Shaping a nanobody against a phage tail assembly protein

A surface that mixes greasy side chains with charged ones poses an awkward problem: a binder has to cover the first without stranding the second away from water. This site on a phage tail assembly protein from Pseudomonadota is such a surface, with a hydrophobic helical patch, a run of acidic residues and a proline-bearing loop. All structures and binding outcomes here are computed, and none is measured.

The target sequence is: MSMTAKNDLKPKTDKPSVDLEVPLNTPSGVVNTITFRRGKAKDMMAAQRIESDPARRELVLMTMLAEEKLTPEDLEELDLADLAEVQAAFQSLFLRSTRQRDAVGSEGAAG

The starting nanobody is: EVQLVESGGGLVQPGGSLRLSCAASGFSIIYSYMYWVRQAPGKGLEWVSEIYGIRGDTKYADSVEGRFTISRDNAKNTLYLQMNSLRPEDTAVYYCAKGSRKGDESGGLRISRGQGTLVTVSS

A model of the two together, with the target as the first chain:
């Protein structure tokens, strides 16, 4: 039985991020990673006022919470496999951090 | 189809002010990178100002910072440039532009722009 370091699998920050397989070329530069900060209810309310279509509203909110300089038009150019990873990272923002998953495939049994 | 129509140019004395407008159609300016660029007589295009993203982050060329303000009215899908403390060297045709970068580094800014509006600063 292994007593490897417990809790070493926890994320070091509350900022989920994705390294893109296909970097985005934007007018402000190349984006290799998308990192999300925590959102608030007011961010969701703002996105709802801007865009009524749910899929487009998701892109709006992603760019509001991304730390990188991005627009919804930039996100429309994502590789589909990267989009899937970005969507997963974005959805993790709606989970309480203590419930963890770190979701991203960690199996830290016993820690 | 992307269309951009600039207006508001004219003749003004040094130290004066003008407000340029750019009516956009075929896309939403809040989802895009928007620019003002200008072309002085006999010169190439010069980047003046940028606004992008949902929050409306802005940047300015050093030559205009503190004097010009880019803004937008998202409900009217219209971009503005407020130009104060105008100088003779600001004389140019001003263009509103929608930018994207091509998938390689050699293309630089891909511009969709209108016919421009002339600003002449002269005593």
């Amino acid at each position: 039985m292994s007593m490897t370091a417990k809790n070493d699998l926890k994320p070091k920050t509350d900022k989920p991020s994705v390294d893109l397989e296909v970097p985005l070329n934007t007018p402000s530069g190349v984006v290799n990673t998308i990192t999300f900060r925590r959102g608030k209810a007011k961010d969701m309310m703002a996105a709802q006022r801007i865009e009524s279509d749910p899929a487009r509203r998701e892109l709006v909110l992603m760019t509001m919470l991304a730390e990188e300089k991005l627009t919804p038009e930039d996100l429309e150019e994502l590789d589909l496999a990267d989009l899937a990873e970005v969507q997963a990272a974005f959805q993790s923002l709606f989970l309480r951090s203590t419930r963890q998953r770190d979701a991203v495939g960690s199996e830290g049994a016993a820690g | 189809e992307v269309q951009l129509v600039e207006s508001g140019g004219g003749l003004v004395q040094p130290g004066g002010s003008l407000r340029l407008s750019c009516a956009a159609s075929g896309f939403s300016i809040i989802y895009s990178y928007m620019y003002w660029v200008r072309q002085a007589p006999g010169k190439g295009l010069e980047w003046v100002s940028e606004i992008y993203g949902i929050r409306g982050d802005t940047k300015y060329a050093d030559s205009v910072e503190g004097r010009f303000t880019i803004s937008r009215d998202n409900a009217k899908n219209t971009l503005y440039l407020q130009m104060n403390s105008l100088r003779p060297e600001d004389t140019a045709v001003y263009y509103c532009a929608k930018g994207s970068r091509k998938g390689d580094e050699s293309g630089g800014l891909r511009i969709s722009r209108g016919q421009g509006t002339l600003v002449t600063v002269s005593s």

Numbering runs sequentially along each chain, not by an antibody scheme. In the binder's first recognition loop, CDR1, residues I30 to Y33 reach all of these features. CDR2 adds I54 on the hydrophobic patch and E50 against target K69, while CDR3 pairs K98 with target E73. Every mutation is made in the binder, starting from the running best.

Step 1 combines Y31F and Y33D in CDR1. Y31 hydrogen-bonds to target E51 and lies against R56, V60 and P72, while Y33 covers target P27 and T71 and hydrogen-bonds to D74. The pair is predicted to diminish binding greatly. No reliable bound arrangement emerges. Both hydroxyls are gone and an acid would face target D74, so either mutation could be responsible.

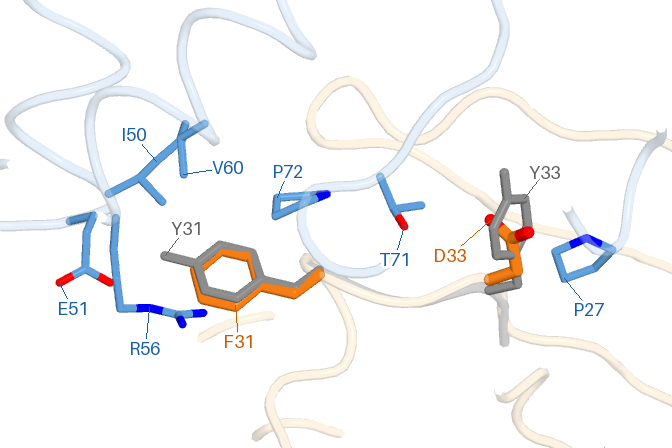
Y31F and Y33D near target P27, E51, R56 and T71, with old side chains in gray, new ones in orange and target residues in blue. Throughout, dashed lines are the polar contacts of just the one model drawn; the discussion ignores those that don't recur across predictions.

Step 2 tries Y35N, at a CDR1 tyrosine that only grazes target P27. Predicted binding is essentially unchanged, and the starting design stays the running best. The asparagine finds no lasting partner and binder R101 slips off target P27, which suggests that neither contact contributes much.

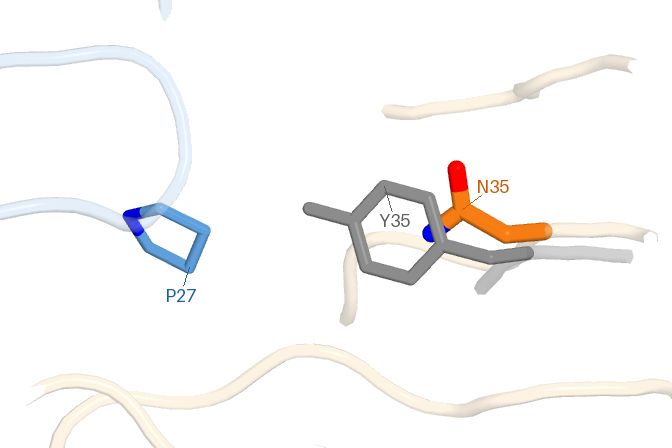
Y35N beside target P27.

Step 3 pairs F27Y with I54L. F27 brushes target E73, and I54 nestles among target V60, M64 and P72. The mutations are predicted to destabilize the complex severely, leaving no dependable structure to inspect. Leucine's different branching may fit the patch poorly, though the added hydroxyl at position 27 cannot be excluded.

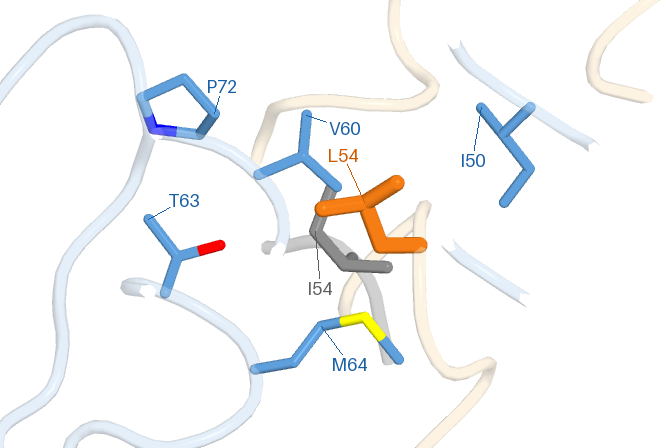
I54L among target I50, V60, M64 and P72.

Step 4 makes Y33F and R101Y. Y33 offers its hydroxyl to target D74, and R101 in CDR3 rests on target T26 and P27. Predicted binding is reduced. F33 still covers target P27 and T71 and reaches S28 and K69, but loses D74, while Y101 leans on target N25. The missing hydrogen bond is a plausible cost, but the mutations are not tested separately.

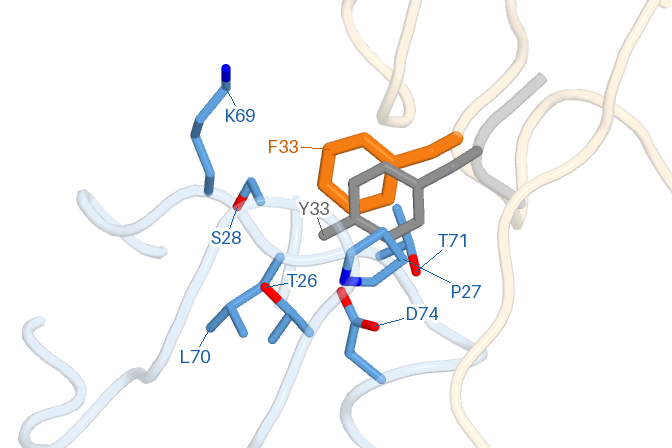
Y33F with target P27, S28, K69, T71 and D74.

Step 5 introduces S106V at a CDR3 serine with no persistent target contact. It is predicted to boost binding and joins the running best. The valine has no steady partner either. Elsewhere, binder I54 trades target P72 for I50, and binder R101 trades target P27 for E77. These shifts do not clearly explain the gain, which may come from a change in loop shape.

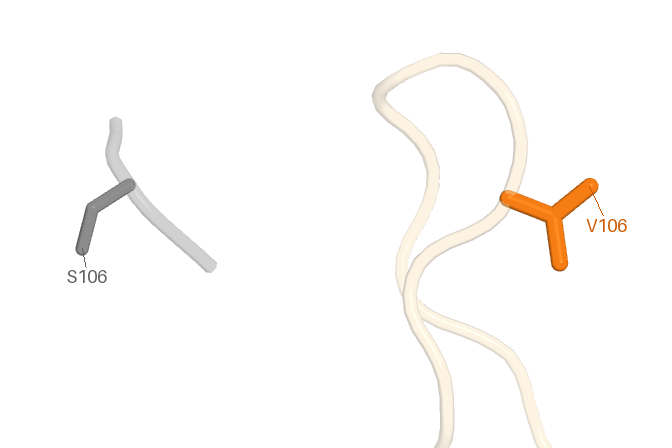
S106V, with the old binder laid onto the new pose and no target residue close enough to draw.

Step 6 brings D57I and L109I. D57 in CDR2 has no regular contact with the target, while L109 in CDR3 sits against target S28. Together they are expected to enhance affinity, and both are kept. I109 now lies on target P27, and I57 remains unengaged. A better fit to the proline ring or the removal of a negative charge might account for this.

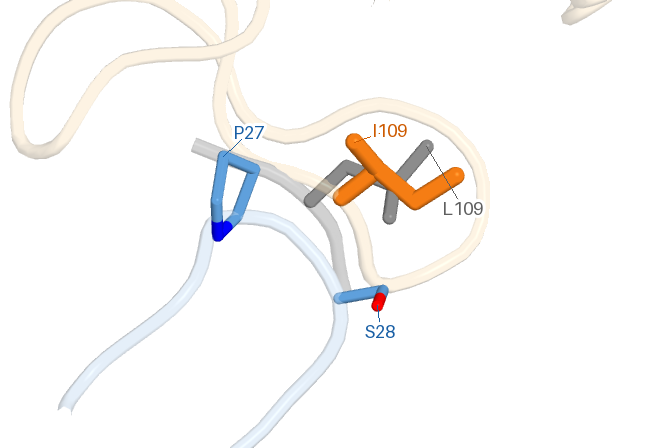
L109I beside target P27 and S28.

Step 7 combines Y33F with V106D. In the running best, Y33 hydrogen-bonds to target D74 and the backbone of K69, whereas V106 has no stable contact. Predicted binding is sharply reduced, and the binder cannot be placed with confidence. Phenylalanine cannot make those bonds, and the aspartate may also undo whatever valine does for CDR3.

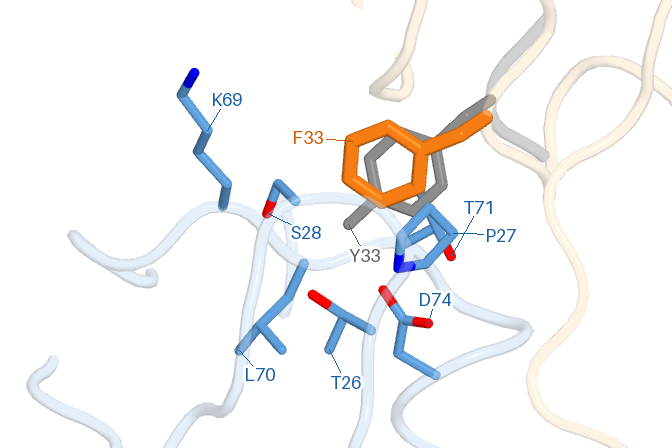
Y33F amid target P27, K69, T71 and D74.

Step 8 tests R55M in CDR2. The arginine sits near the similarly charged target R37 but also forms a salt bridge with target D43. The mutation is predicted to diminish binding. Methionine holds on to nothing, and binder Y31 loses a contact with target I50. The salt bridge seems to be worth more than relief from the repulsion.

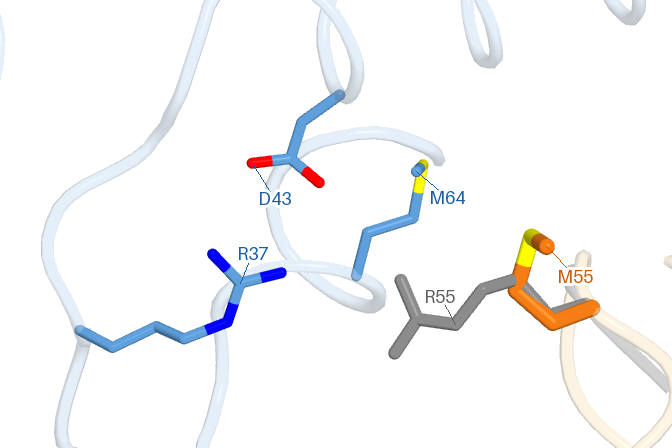
R55M near target R37, D43 and M64.

Step 9 makes I30R and G99D. I30 rests against target I50, and G99 in CDR3 skims target P27. The pair is expected to reduce affinity greatly, and no trustworthy complex results. Each mutation puts a charge beside a nonpolar target residue, and replacing glycine may also strain the loop.

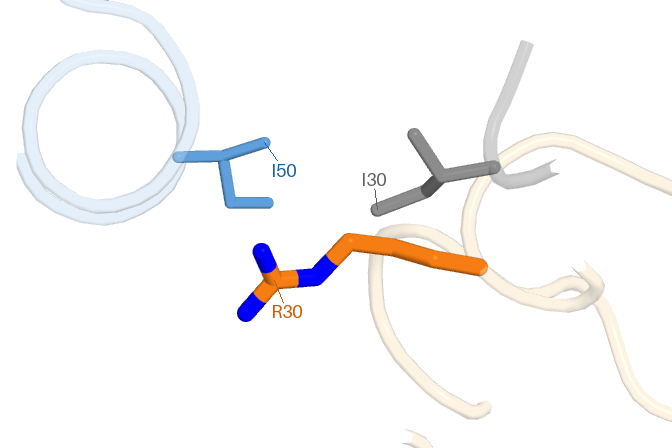
I30R beside target I50.

Step 10 tries S32R, at a CDR1 serine that hydrogen-bonds to target E73. This is predicted to destabilize the complex severely, with no convincing docked position. Although arginine complements glutamate in charge, it probably lacks room between the neighboring tyrosines and the target.

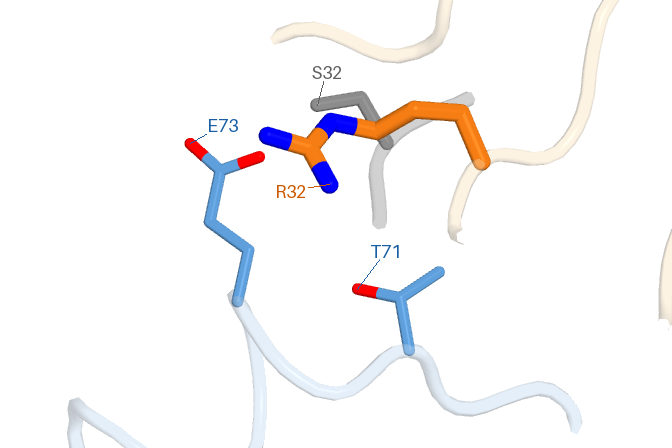
S32R with target T71 and E73.

Step 11 makes Y33N alone, replacing the ring that spans target P27, K69, T71 and D74. Predicted binding is greatly reduced. Asparagine only skirts target S28, K69 and T71, and binder I109 leaves target P27. A new hydrogen bond from binder Y52 to the backbone of target L70 does not compensate. A short polar side chain apparently supplies neither the tyrosine's reach nor its packing surface.

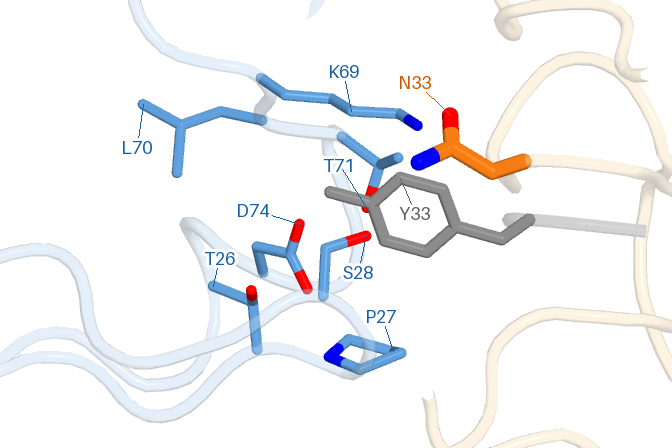
Y33N among target P27, S28, K69, T71 and D74.

Step 12 pairs F27R with G108I, at residues that make only glancing contact with target E73 and P27, respectively. The combination is predicted to diminish binding greatly. Yet R27 forms salt bridges with target E73 and E76, while I108 finds no steady partner. The arginine's closeness to target R56, or the loss of a flexible CDR3 glycine, may outweigh the new attractions.

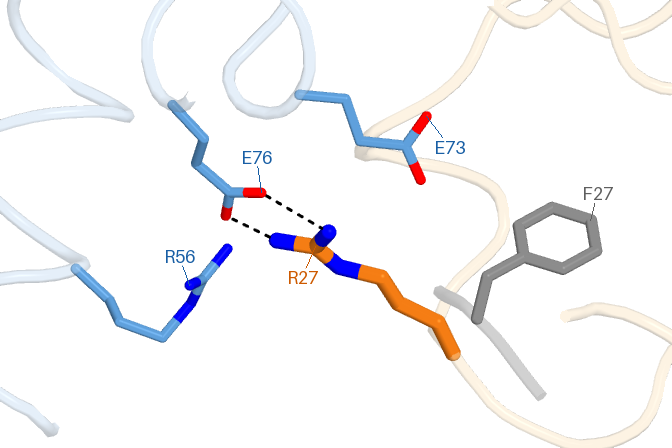
F27R near target R56, E73 and E76.

Step 13 makes R101Y and D104I in CDR3, where neither old residue now touches the target consistently. Predicted binding is improved, and both mutations enter the running best. Y101 lies across target N25, T26, P27, D74 and E77 and hydrogen-bonds to D74, while I104 makes no lasting contact. Binder R110 gains hydrogen bonds to the backbone of target N25 and T26, although binder I109 lets go of P27. The tyrosine plausibly bridges the target's loop and acidic helix, but I104 may contribute indirectly. R101Y sits differently in step 4, so its surroundings seem to matter.

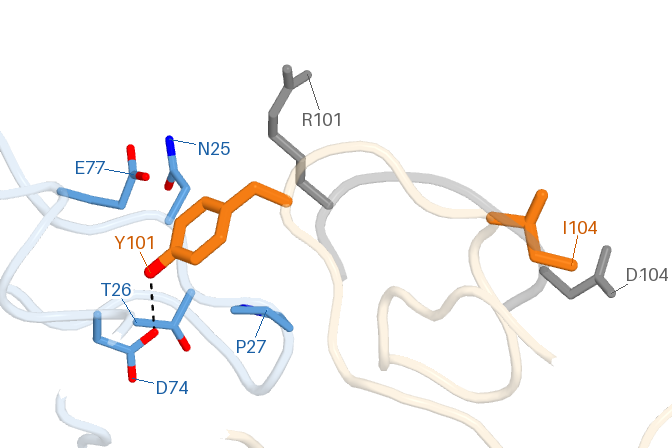
R101Y and D104I with target N25, T26, P27, D74 and E77.

Step 14 combines I30L and Y33R. I30 touches target I50, and Y33 now covers target S28 as well as its earlier partners. The mutations are expected to reduce affinity. L30 retains its contact, and R33 forms a salt bridge with target D74 and hydrogen-bonds to S28 and the K69 backbone, but no longer covers P27. Polar bonds may not replace the ring's packing, though the leucine could share the blame.

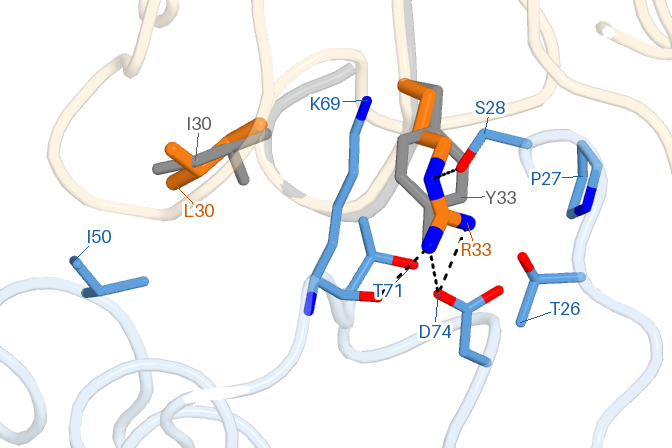
Y33R and I30L with target P27, S28, I50, K69 and D74.

Step 15 brings F27Y and R110W. F27 lightly contacts target E73, while R110 hydrogen-bonds to the backbone of target N25 and T26 and rests on P27. The pair is predicted to destabilize the complex. Y27 stays marginal. W110 preserves the packing and a backbone hydrogen bond with target P27 but drops the bonds to N25 and T26, the likeliest source of the loss.

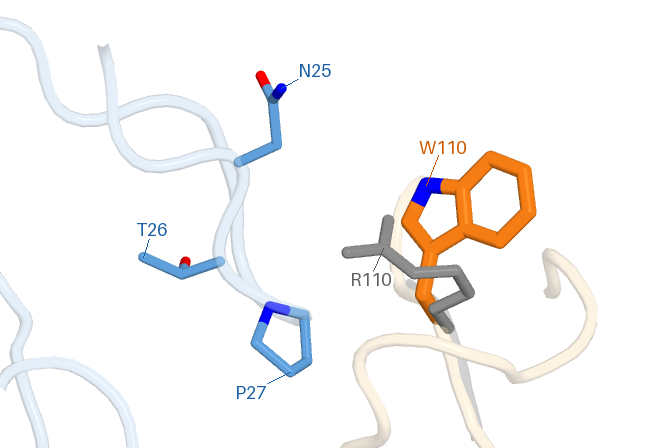
R110W beside target N25, T26 and P27.

Step 16 makes S32H and Y33L, replacing the hydrogen-bond partners of target E73 and D74. Predicted binding is reduced. Both new side chains meet the target only faintly, binder K98 loses its salt bridge with target E73, and the backbone of binder Y31 releases target T71. This suggests a loosening that spreads beyond the mutated residues.

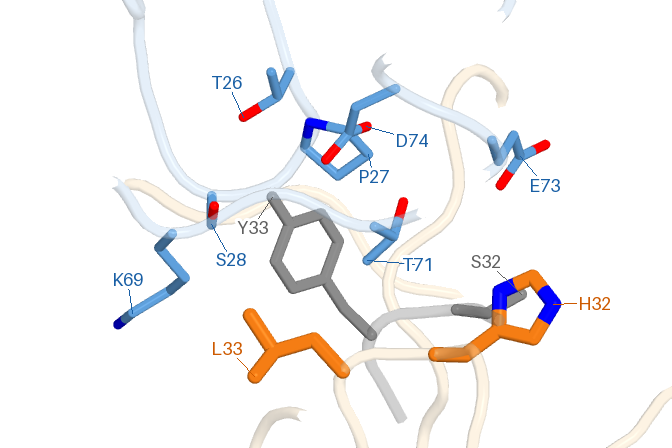
Y33L and S32H with target K69, T71, E73 and D74.

The overall best is the design from step 13, carrying D57I, R101Y, D104I, S106V and L109I. Its predicted binding is greatly improved over the start, and its interface is modelled with confidence.

Its sequence is: EVQLVESGGGLVQPGGSLRLSCAASGFSIIYSYMYWVRQAPGKGLEWVSEIYGIRGITKYADSVEGRFTISRDNAKNTLYLQMNSLRPEDTAVYYCAKGSYKGIEVGGIRISRGQGTLVTVSS

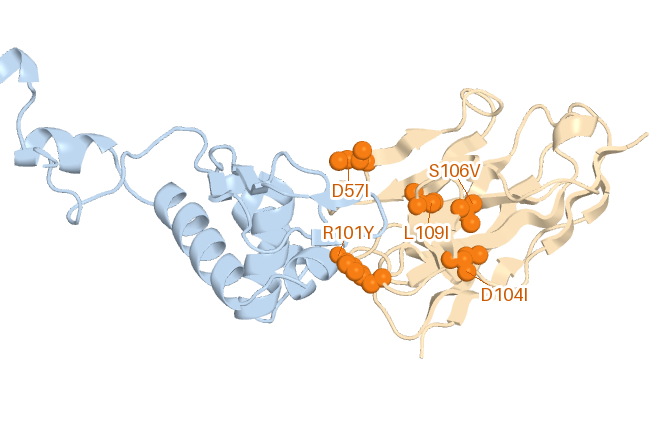
The whole final complex, with the target in pale blue, the binder in pale orange and side chains that differ from the start as orange spheres.

For this target, the predictions favor a binder anchored by CDR1. Position 32 suits a small hydrogen-bonding side chain facing target E73. Position 33 suits tyrosine, whose ring covers target P27 and T71 while its hydroxyl serves D74 and the K69 backbone. Binder I30, Y31 and I54 cover the hydrophobic patch around target I50, V60 and M64, although the evidence for keeping them comes from paired mutations. Binder E50 and K98 supply opposite charges to target K69 and E73, and arginine is preferred to methionine at binder position 55.

In CDR3, the predictions favor a tyrosine at 101 spanning the target's loop and acidic helix, and an arginine at 110 bonding to that loop's backbone. Branched hydrophobic residues at 57, 104, 106 and 109 accompany the gains without steady contacts in the final complex, and only V106 is tested alone. The predictions argue against bulk at position 32, losing the ring or hydroxyl at 33, and probably charges beside nonpolar contacts. A new salt bridge is not enough by itself to ensure better predicted binding.